Editing a nanobody against a Pseudomonas DUF1652 protein

An aspartate on a helix, beside a strand with an exposed edge, marks this site on a DUF1652 domain-containing protein from Pseudomonas. The binder is a nanobody. All structures and binding effects here are computed estimates, not measurements.

Target sequence: MFLSALELRNIIEHSFLPKRCQCTLSPDLSMTVKVYDNHQTDQLDLVVTGIDATALNGCREINDLIAELRHDLEDHTPGSHVLASKVRAH

Starting nanobody: QVQLQESGGGLVQPGGSLRLSCSASGSTSGIDIMGWYRQALGKQRELVANINRDGSTNYIDSVKGRFTISRDNAKNMVYLQMNSLKPEDTAVYFCNAQVVKPGKIRIEYFYWGQGTQVTVSS

Structure prediction before any mutation:
């Protein structure tokens, strides 16, 4: 309703650059996000499943999801604290 | 953070055996699944076998009956016994550990070792 599947996937996939990100939406409207390593780009670092795409019905909901996934990546990837600090500076 | 270190790879004749070992260090209390993947030259990385914390196992069909995965939870070790090796088993073998974060959505963190080469000469 809010965004097409293509638009939603594009926003999420671009939010993790330069890391490669694959976002897929299943017929039951659950979304899966796969994020790959910067250095070994065919090496999977993170998989998120069970995202309810119908709950992503506004900019706030999408931004909240992206922020949570980026936080989880920081917990997995050593040395990423600089980005999180800049976000909090506001 | 989980660091994985593989050992046990090498060159072996067809029909031979190798035993791969992998040790996990760091924040190991959250590790749910450990396993082995392999990547042959020019191919995508594929699962070989994995083992859950409760000891249940999964294997791809091409290794069933020849490979055995086992796990020592106290030592944070996983092993892959590879018997009756064939040239098609030649690949880099990667140790993998998966940590699942519970919550509204399911988050799986994937940790990888550097890989160990297994070569089965024809």
């Amino acid at each position: 309703m809010f965004l097409s599947a293509l638009e939603l996937r594009n926003i999420i996939e671009h939010s993790f650059l330069p890391k490669r990100c694959q976002c897929t939406l299943s017929p039951d409207l659950s979304m899966t996000v796969k994020v790959y390593d910067n250095h070994q780009t065919d090496q999977l670092d993170l998989v998120v499943t069970g995202i309810d795409a119908t709950a992503l019905n506004g900019c706030r909901e999408i931004n909240d999801l992206i922020a949570e996934l980026r936080h989880d990546l920081e917990d997995h990837t050593p040395g990423s604290h600089v980005l999180a600090s800049k976000v909090r500076a506001h | 953070q989980v660091q994985l270190q593989e050992s046990g790879g090498g060159l072996v004749q067809p029909g031979g055996s190798l035993r791969l070992s992998c040790s996990a260090s760091g924040s190991t209390s959250g590790i749910d699944i450990m396993g082995w993947y392999r990547q042959a030259l020019g191919k995508q990385r594929e699962l070989v076998a994995n083992i859950n914390r409760d000891g249940s196992t999964n294997y791809i069909d091409s290794v069933k009956g020849r490979f055995t995965i086992s796990r020592d939870n106290a030592k944070n070790m996983v092993y892959l016994q590879m018997n009756s090796l064939k040239p098609e088993d030649t690949a880099v073998y990667f140790c993998n550990a998966q940590v699942v974060k519970p919550g509204k959505i399911r988050i799986e963190y994937f940790y990888w070792g550097q890989g160990t080469q297994v070569t089965v000469s024809s």

Numbering runs sequentially along each chain, without an antibody scheme. The aspartate is the target's Asp72, which shares a helical face with Glu68, Asp75 and His76. The nanobody's CDR3 loop pairs with the neighbouring strand, Asp45 to Thr49, while framework residues Gln1, Gln39 and Trp112 touch target loops. Every edit is in CDR3, and each mutant is compared with the parent sequence, the best design so far.

Q: The binder's Glu108 makes a backbone hydrogen bond with the target's Val47, and Tyr109 rests against the target's Leu46, Asp72 and His76, hydrogen-bonding to Asp72. What is the likely effect of E108D+Y109S?

A: Likely a large loss in predicted binding, with no reliable docked structure. Serine probably leaves a gap between strand and helix, and aspartate suits strands poorly, but their effects cannot be separated.

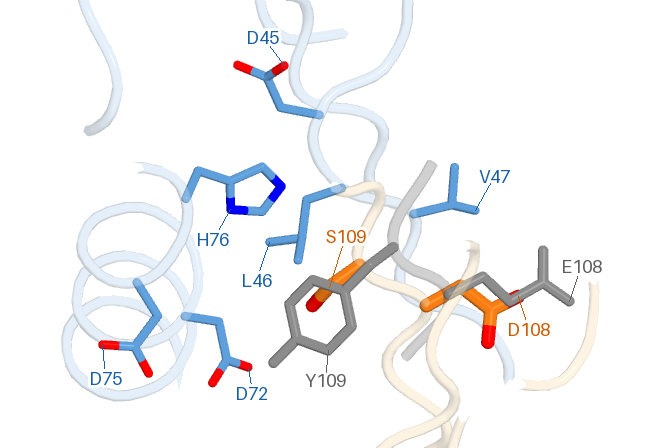
E108D+Y109S near the target's Val47, Asp72 and His76, with old side chains gray, new ones orange and target residues blue. Throughout, dashed lines are the polar contacts of just the one model drawn; only those that persist from model to model count as bonds in the text.

Q: The binder's Ile107 touches the target's Leu46, Val48 and Asp72. Phe110 covers the target's Leu44, Asp45 and Val47, and its backbone bonds to Asp45 and His76. Is I107T+F110N predicted tighter, looser or the same?

A: Much looser, by prediction, and the binder finds no convincing position. Both edits put polar groups against largely greasy surfaces, which plausibly weakens the packing.

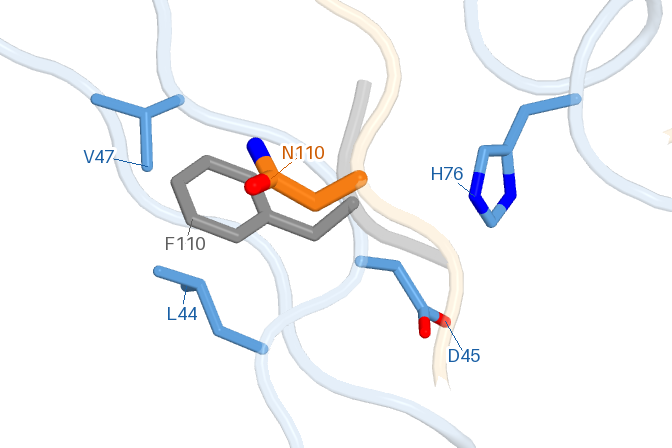
F110N overlaid on the parent pose, near the target's Leu44, Val47 and His76.

Q: The binder's Lys101 forms a salt bridge with the target's Asp72, Arg106 pairs backbones with the target's Thr49, and Phe110 lies on the strand. Would K101H+R106H+F110R be predicted to bind more weakly or more strongly?

A: Far more weakly, as modelled; the complex is too uncertain to read. Histidine is short and mostly uncharged, a poor stand-in for lysine, and arginine probably suits the hydrophobic patch badly.

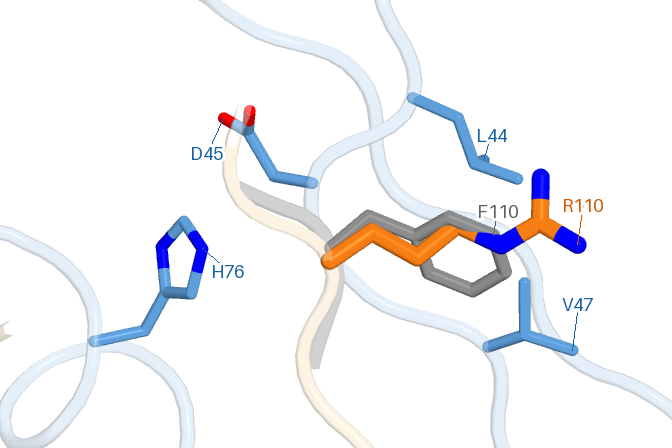
F110R overlaid on the parent pose, near the target's Leu44, Asp45 and Val47.

Q: What is the likely effect of K101S+F110M, which edits the same salt-bridging lysine and strand-covering phenylalanine?

A: A steep loss is predicted, without a dependable pose. Methionine stays hydrophobic but lacks a flat ring, and serine cannot form a salt bridge. Either could be responsible.

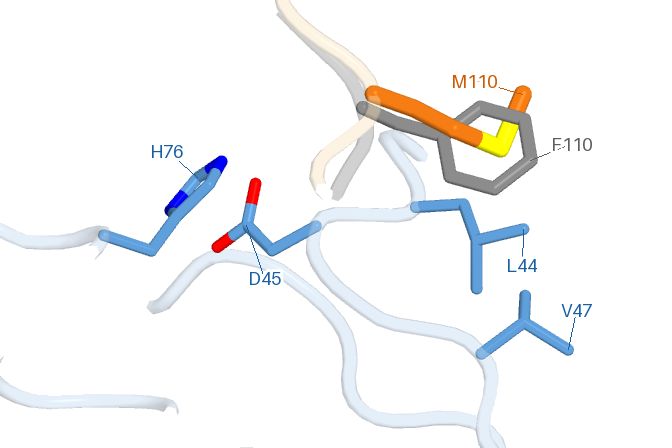
F110M overlaid on the parent pose, near the target's Leu44, Val47 and His76.

Q: The binder's Arg106 meets the target through its backbone, while Ile107 and Tyr109 both touch the target's Leu46 and Asp72. Give a predicted verdict on R106K+I107L+Y109L: tighter, looser or the same?

A: About the same, as modelled. Lys106 and Leu107 keep their predecessors' contacts. Leu109 still meets the target's Leu46 and His76 but loses Asp72, so the tyrosine's hydrogen bond appears dispensable.

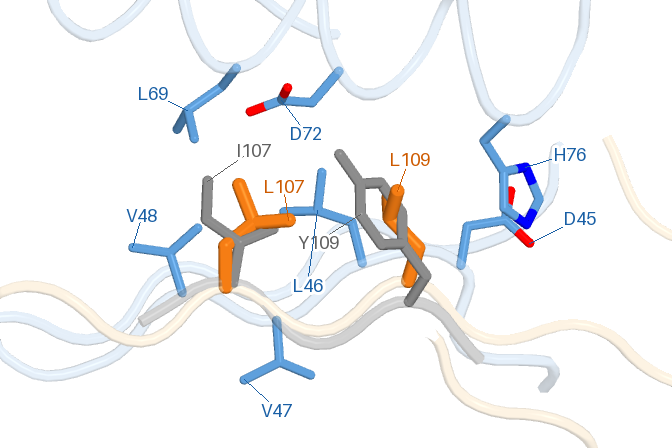
I107L+Y109L among the target's Leu46, Val48, Asp72 and His76.

Q: The binder's Lys104 only grazes the target's Gly50, and Arg106 holds Thr49 by its backbone. Would K104R+R106T be expected to bind more weakly or more strongly?

A: More strongly, by prediction, and this becomes the parent sequence. Arg104 forms a salt bridge with the target's Glu68, while Thr106 keeps the backbone bond. Arginine's reach and threonine's preference for strands may both help.

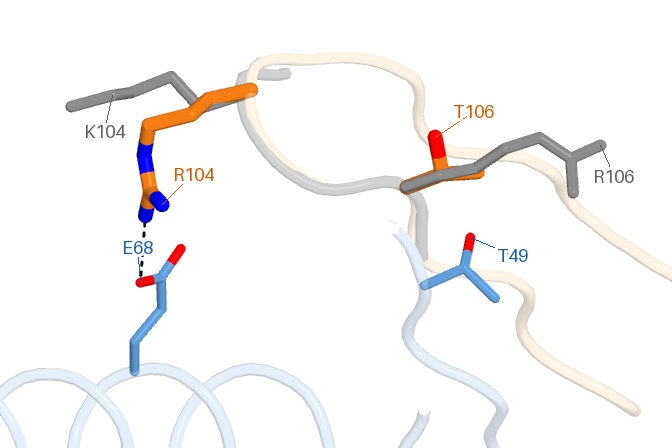
K104R+R106T with the target's Thr49 and Glu68.

Q: In this parent, the binder's Tyr109 lies against the target's Leu46, Asp72 and His76, and Tyr111 also leans on His76. What is the likely effect of Y109D+Y111M?

A: A large predicted loss, leaving no trustworthy arrangement. Aspartate would bring negative charge close to the target's Asp72, and the histidine would lose both neighbouring rings.

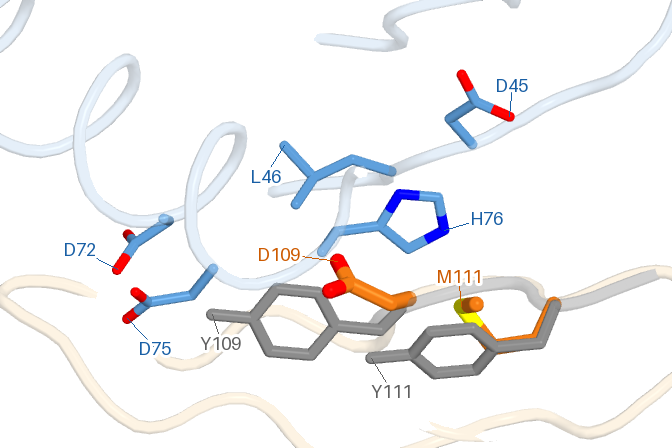
Y109D+Y111M overlaid on the parent pose, near the target's Asp72 and His76.

Q: The binder's Ile107 sits between the target's strand and helix, and Tyr111 contacts His76. Is I107F+Y111Q predicted tighter, looser or the same?

A: Predicted much looser, with the docking unresolved. Phenylalanine may be too bulky for a space that accepts leucine, or losing the tyrosine ring may be the problem.

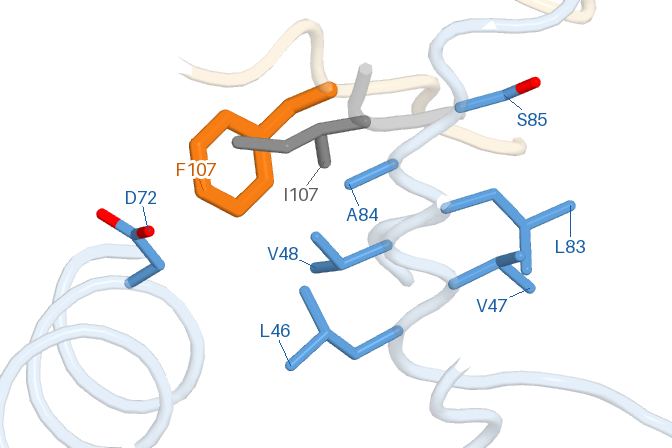
I107F near the target's Leu46, Val48 and Asp72.

Q: The binder's Arg104 pairs with the target's Glu68, Thr106 bonds to Thr49, and Ile107 touches Leu46, Val48 and Asp72. Would R104Y+T106V+I107T be predicted to bind more weakly or more strongly?

A: Much more weakly, as computed, with no settled pose. Tyrosine gives up the salt bridge, and threonine again puts a hydroxyl into a greasy spot. Valine, shaped like the threonine it replaces, seems the mildest edit.

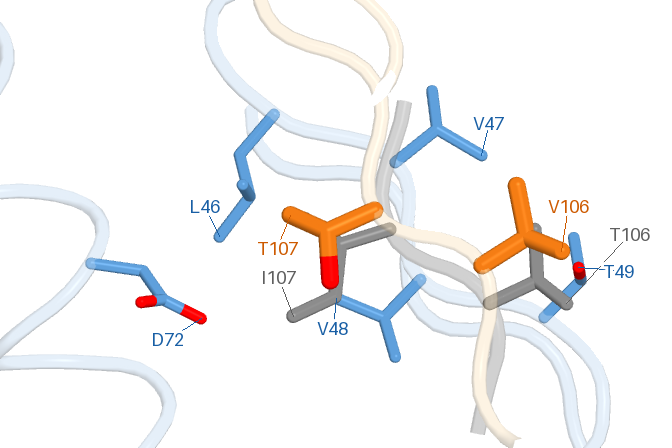
T106V+I107T beside the target's Leu46, Val48 and Thr49.

Q: The binder's Ile107 and Phe110 together cover the target's Leu44 to Val48. What is the likely effect of I107R+F110M?

A: A severe loss is expected; no credible complex emerges. Although the target's Asp72 is close, arginine would probably have to bury its charge beside hydrophobic side chains, and the ring at 110 disappears too.

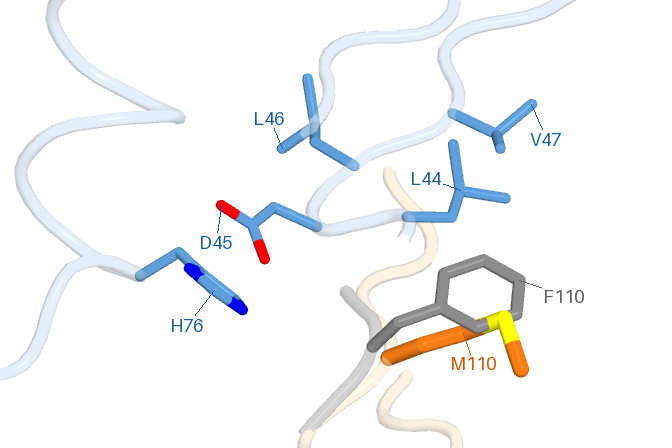
F110M overlaid on the parent pose, near the target's Leu44, Leu46 and Val47.

Q: The binder's Ile105 touches the target's Val48 and Ile51, Ile107 adjoins Val48 too, and Tyr111 meets His76. What is the predicted verdict on I105V+I107G+Y111S?

A: Far looser, in the prediction, and the binder's placement is uncertain. All three side chains shrink, presumably stripping away packing, and glycine may also loosen the strand.

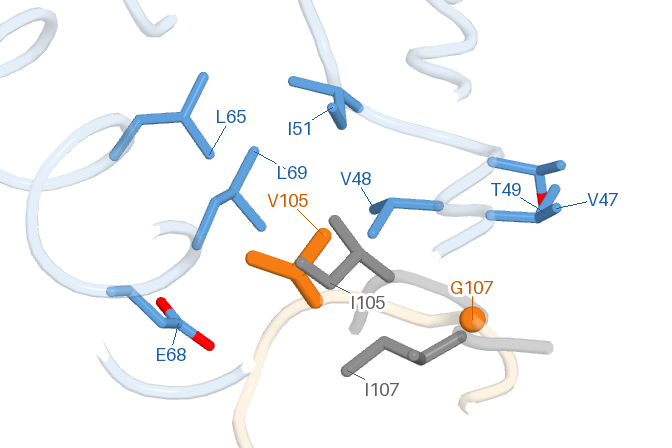
I105V+I107G near the target's Val48, Ile51 and Leu69.

Q: The binder's Ile107 and Phe110 lie along the target's strand, with Tyr111 against His76. Would I107P+F110I+Y111D be expected to bind more weakly or more strongly?

A: Far more weakly, by prediction, with no interpretable interface. Proline tends to distort a strand, both rings go, and aspartate adds charge near an acidic surface. No single edit can be blamed.

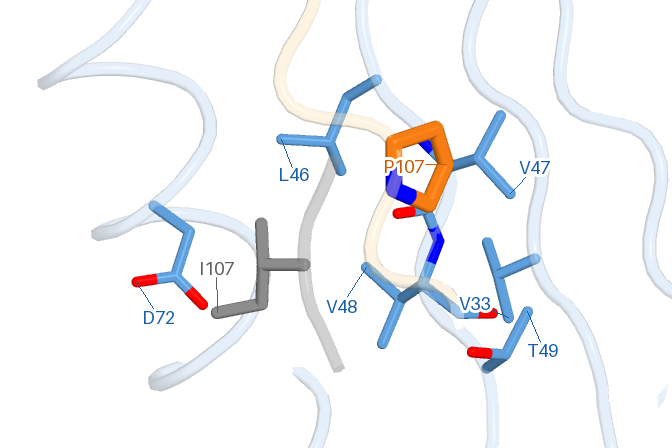
I107P overlaid on the parent pose, near the target's Leu46, Val48 and Asp72.

Q: The binder's Ile105 contacts the target's Val48 and Ile51, and Tyr109 contacts Leu46, Asp72 and His76. What is the likely effect of I105F+Y109N?

A: No real change is predicted, so the parent sequence stays. Phe105 additionally reaches the target's Gly50, Leu65 and Glu68, whereas Asn109 keeps only His76. A gain at one position may offset a loss at the other.

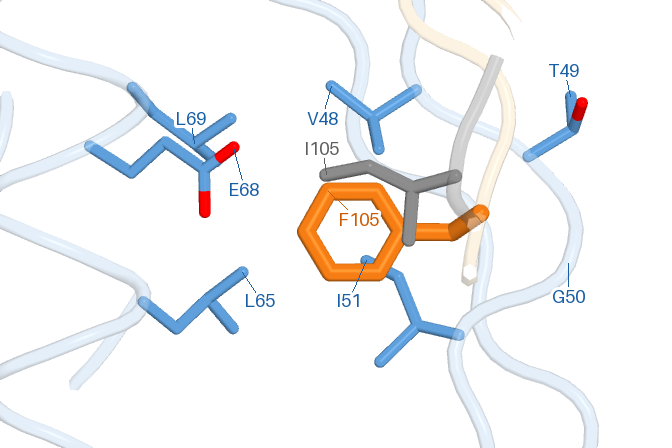
I105F among the target's Val48, Ile51, Leu65 and Glu68.

Q: The binder's Glu108 pairs backbones with the target's Val47, and Tyr109 spans Leu46, Asp72 and His76. Is E108Q+Y109F predicted tighter, looser or the same?

A: Predicted tighter, and both edits enter the parent sequence. The contacts are unchanged, so they do not explain the gain. Removing a negative charge near an acidic target may help, as may shedding a hydroxyl while keeping the ring.

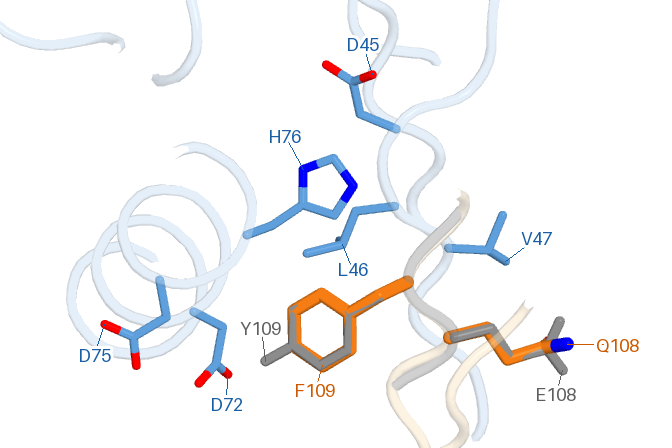
E108Q+Y109F beside the target's Leu46, Val47, Asp72 and His76.

Q: The binder's Gln108 and Phe109 now hold those same contacts. Would Q108W+F109T be predicted to bind more weakly or more strongly?

A: More weakly, as modelled. Trp108 keeps the backbone bond and adds packing on the target's Val47, but Thr109 touches only His76, and the binder's Gln1 leaves the target's Pro78. The added packing apparently fails to cover the losses.

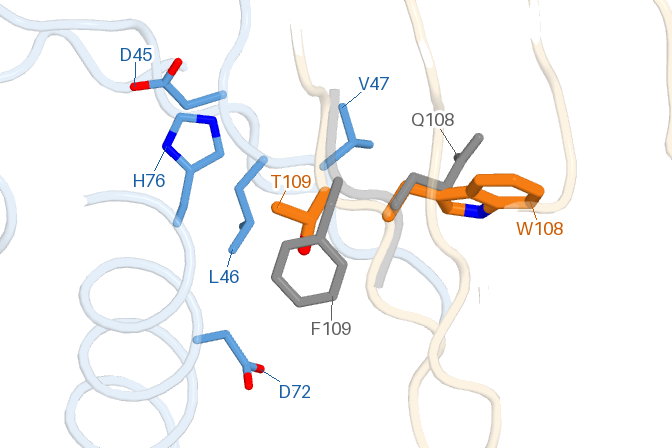
Q108W+F109T near the target's Leu46, Val47 and His76.

Q: The binder's Arg104 bridges to the target's Glu68, and Thr106 bonds to the backbone of Thr49. What is the likely effect of R104E+T106P?

A: A large computed loss, with no reliable binding geometry. Glutamate would face a like charge, and proline lacks the backbone NH used in strand pairing.

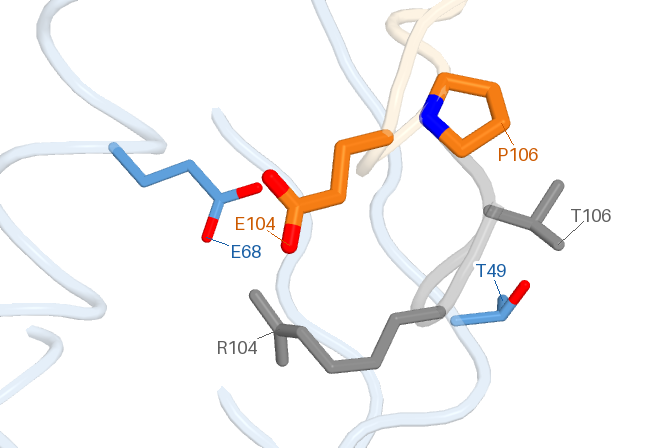
R104E+T106P overlaid on the parent pose, near the target's Thr49 and Glu68.

Q: The binder's Lys101 pairs with the target's Asp72, Pro102 has no lasting contact, and Phe109 spans Leu46, Asp72 and His76. What is the predicted verdict on K101R+P102R+F109N?

A: Much the same, as computed, and the edits are not kept. Arg101 bridges to the target's Glu68 and Asp72, Arg102 finds no steady partner, and Asn109 retains only His76. The extra salt bridge may compensate for lost packing.

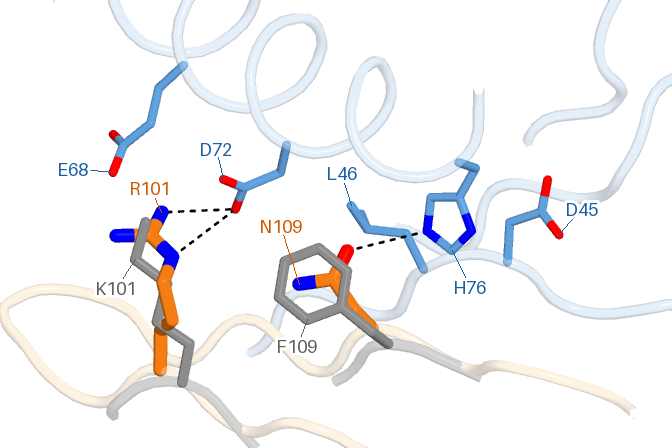
K101R+F109N near the target's Glu68, Asp72 and His76.

Q: The binder's Lys101 bridges to the target's Asp72, Ile105 touches Val48 and Ile51, and Ile107 touches Leu46, Val48 and Asp72. Would K101R+I105T+I107V be expected to bind more weakly or more strongly?

A: More strongly, by prediction, and all three are kept. Arg101 pairs with the target's Asp72 and Asp75, and the binder's Phe109 gains contact with Asp75. Thr105 keeps only Ile51, and Val107 keeps Val48 and Asp72. Better charge pairing plausibly outweighs the reduced packing, though no mutant isolates it.

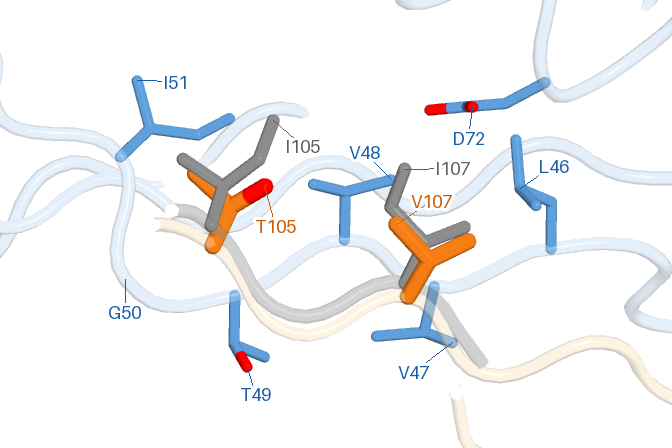
I105T+I107V near the target's Val48, Ile51 and Asp72.

That mutant is the best overall, carrying K101R+K104R+I105T+R106T+I107V+E108Q+Y109F. It has a confidently modelled interface and is predicted to bind far better than the starting nanobody.

Final nanobody: QVQLQESGGGLVQPGGSLRLSCSASGSTSGIDIMGWYRQALGKQRELVANINRDGSTNYIDSVKGRFTISRDNAKNMVYLQMNSLKPEDTAVYFCNAQVVRPGRTTVQFFYWGQGTQVTVSS

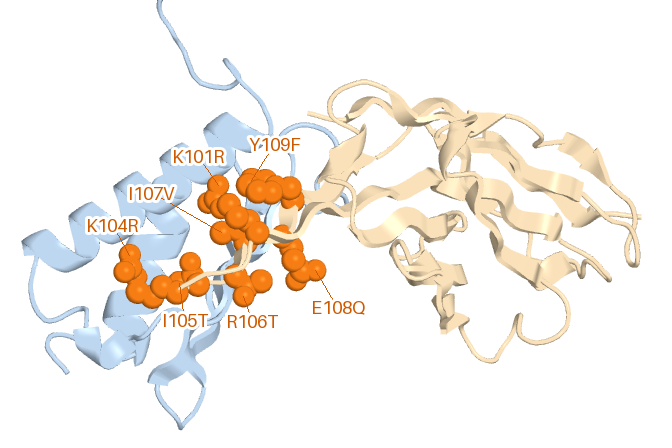
The final complex, target pale blue and binder pale orange, with side chains that differ from the start as orange spheres.

The predictions favor a CDR3 that pairs with the target's strand, through backbone bonds from binder positions 106, 108 and 110 to Thr49, Val47 and Asp45. Threonine at 106 and neutral glutamine at 108 suit this. The framework adds Gln1, Gln39, Arg45 and Trp112 against the target's loops.

Between strand and helix, the predictions favor isoleucine, leucine or valine at binder position 107 and phenylalanine at 109, although leucine or asparagine at 109 can be tolerated alongside other edits. Position 105 accepts varied sizes. Phe110 and Tyr111 are best kept, since every mutant replacing either fares far worse, though neither is edited alone.

The target's acidic helix appears to want positive charge, especially arginine at binder position 101 facing Asp72 and Asp75. Arg104 can reach the target's Glu68, but that bridge is not among the final contacts. The predictions argue against new acidic residues near this helix, proline within the paired strand, and polar, tiny or bulky side chains at 107.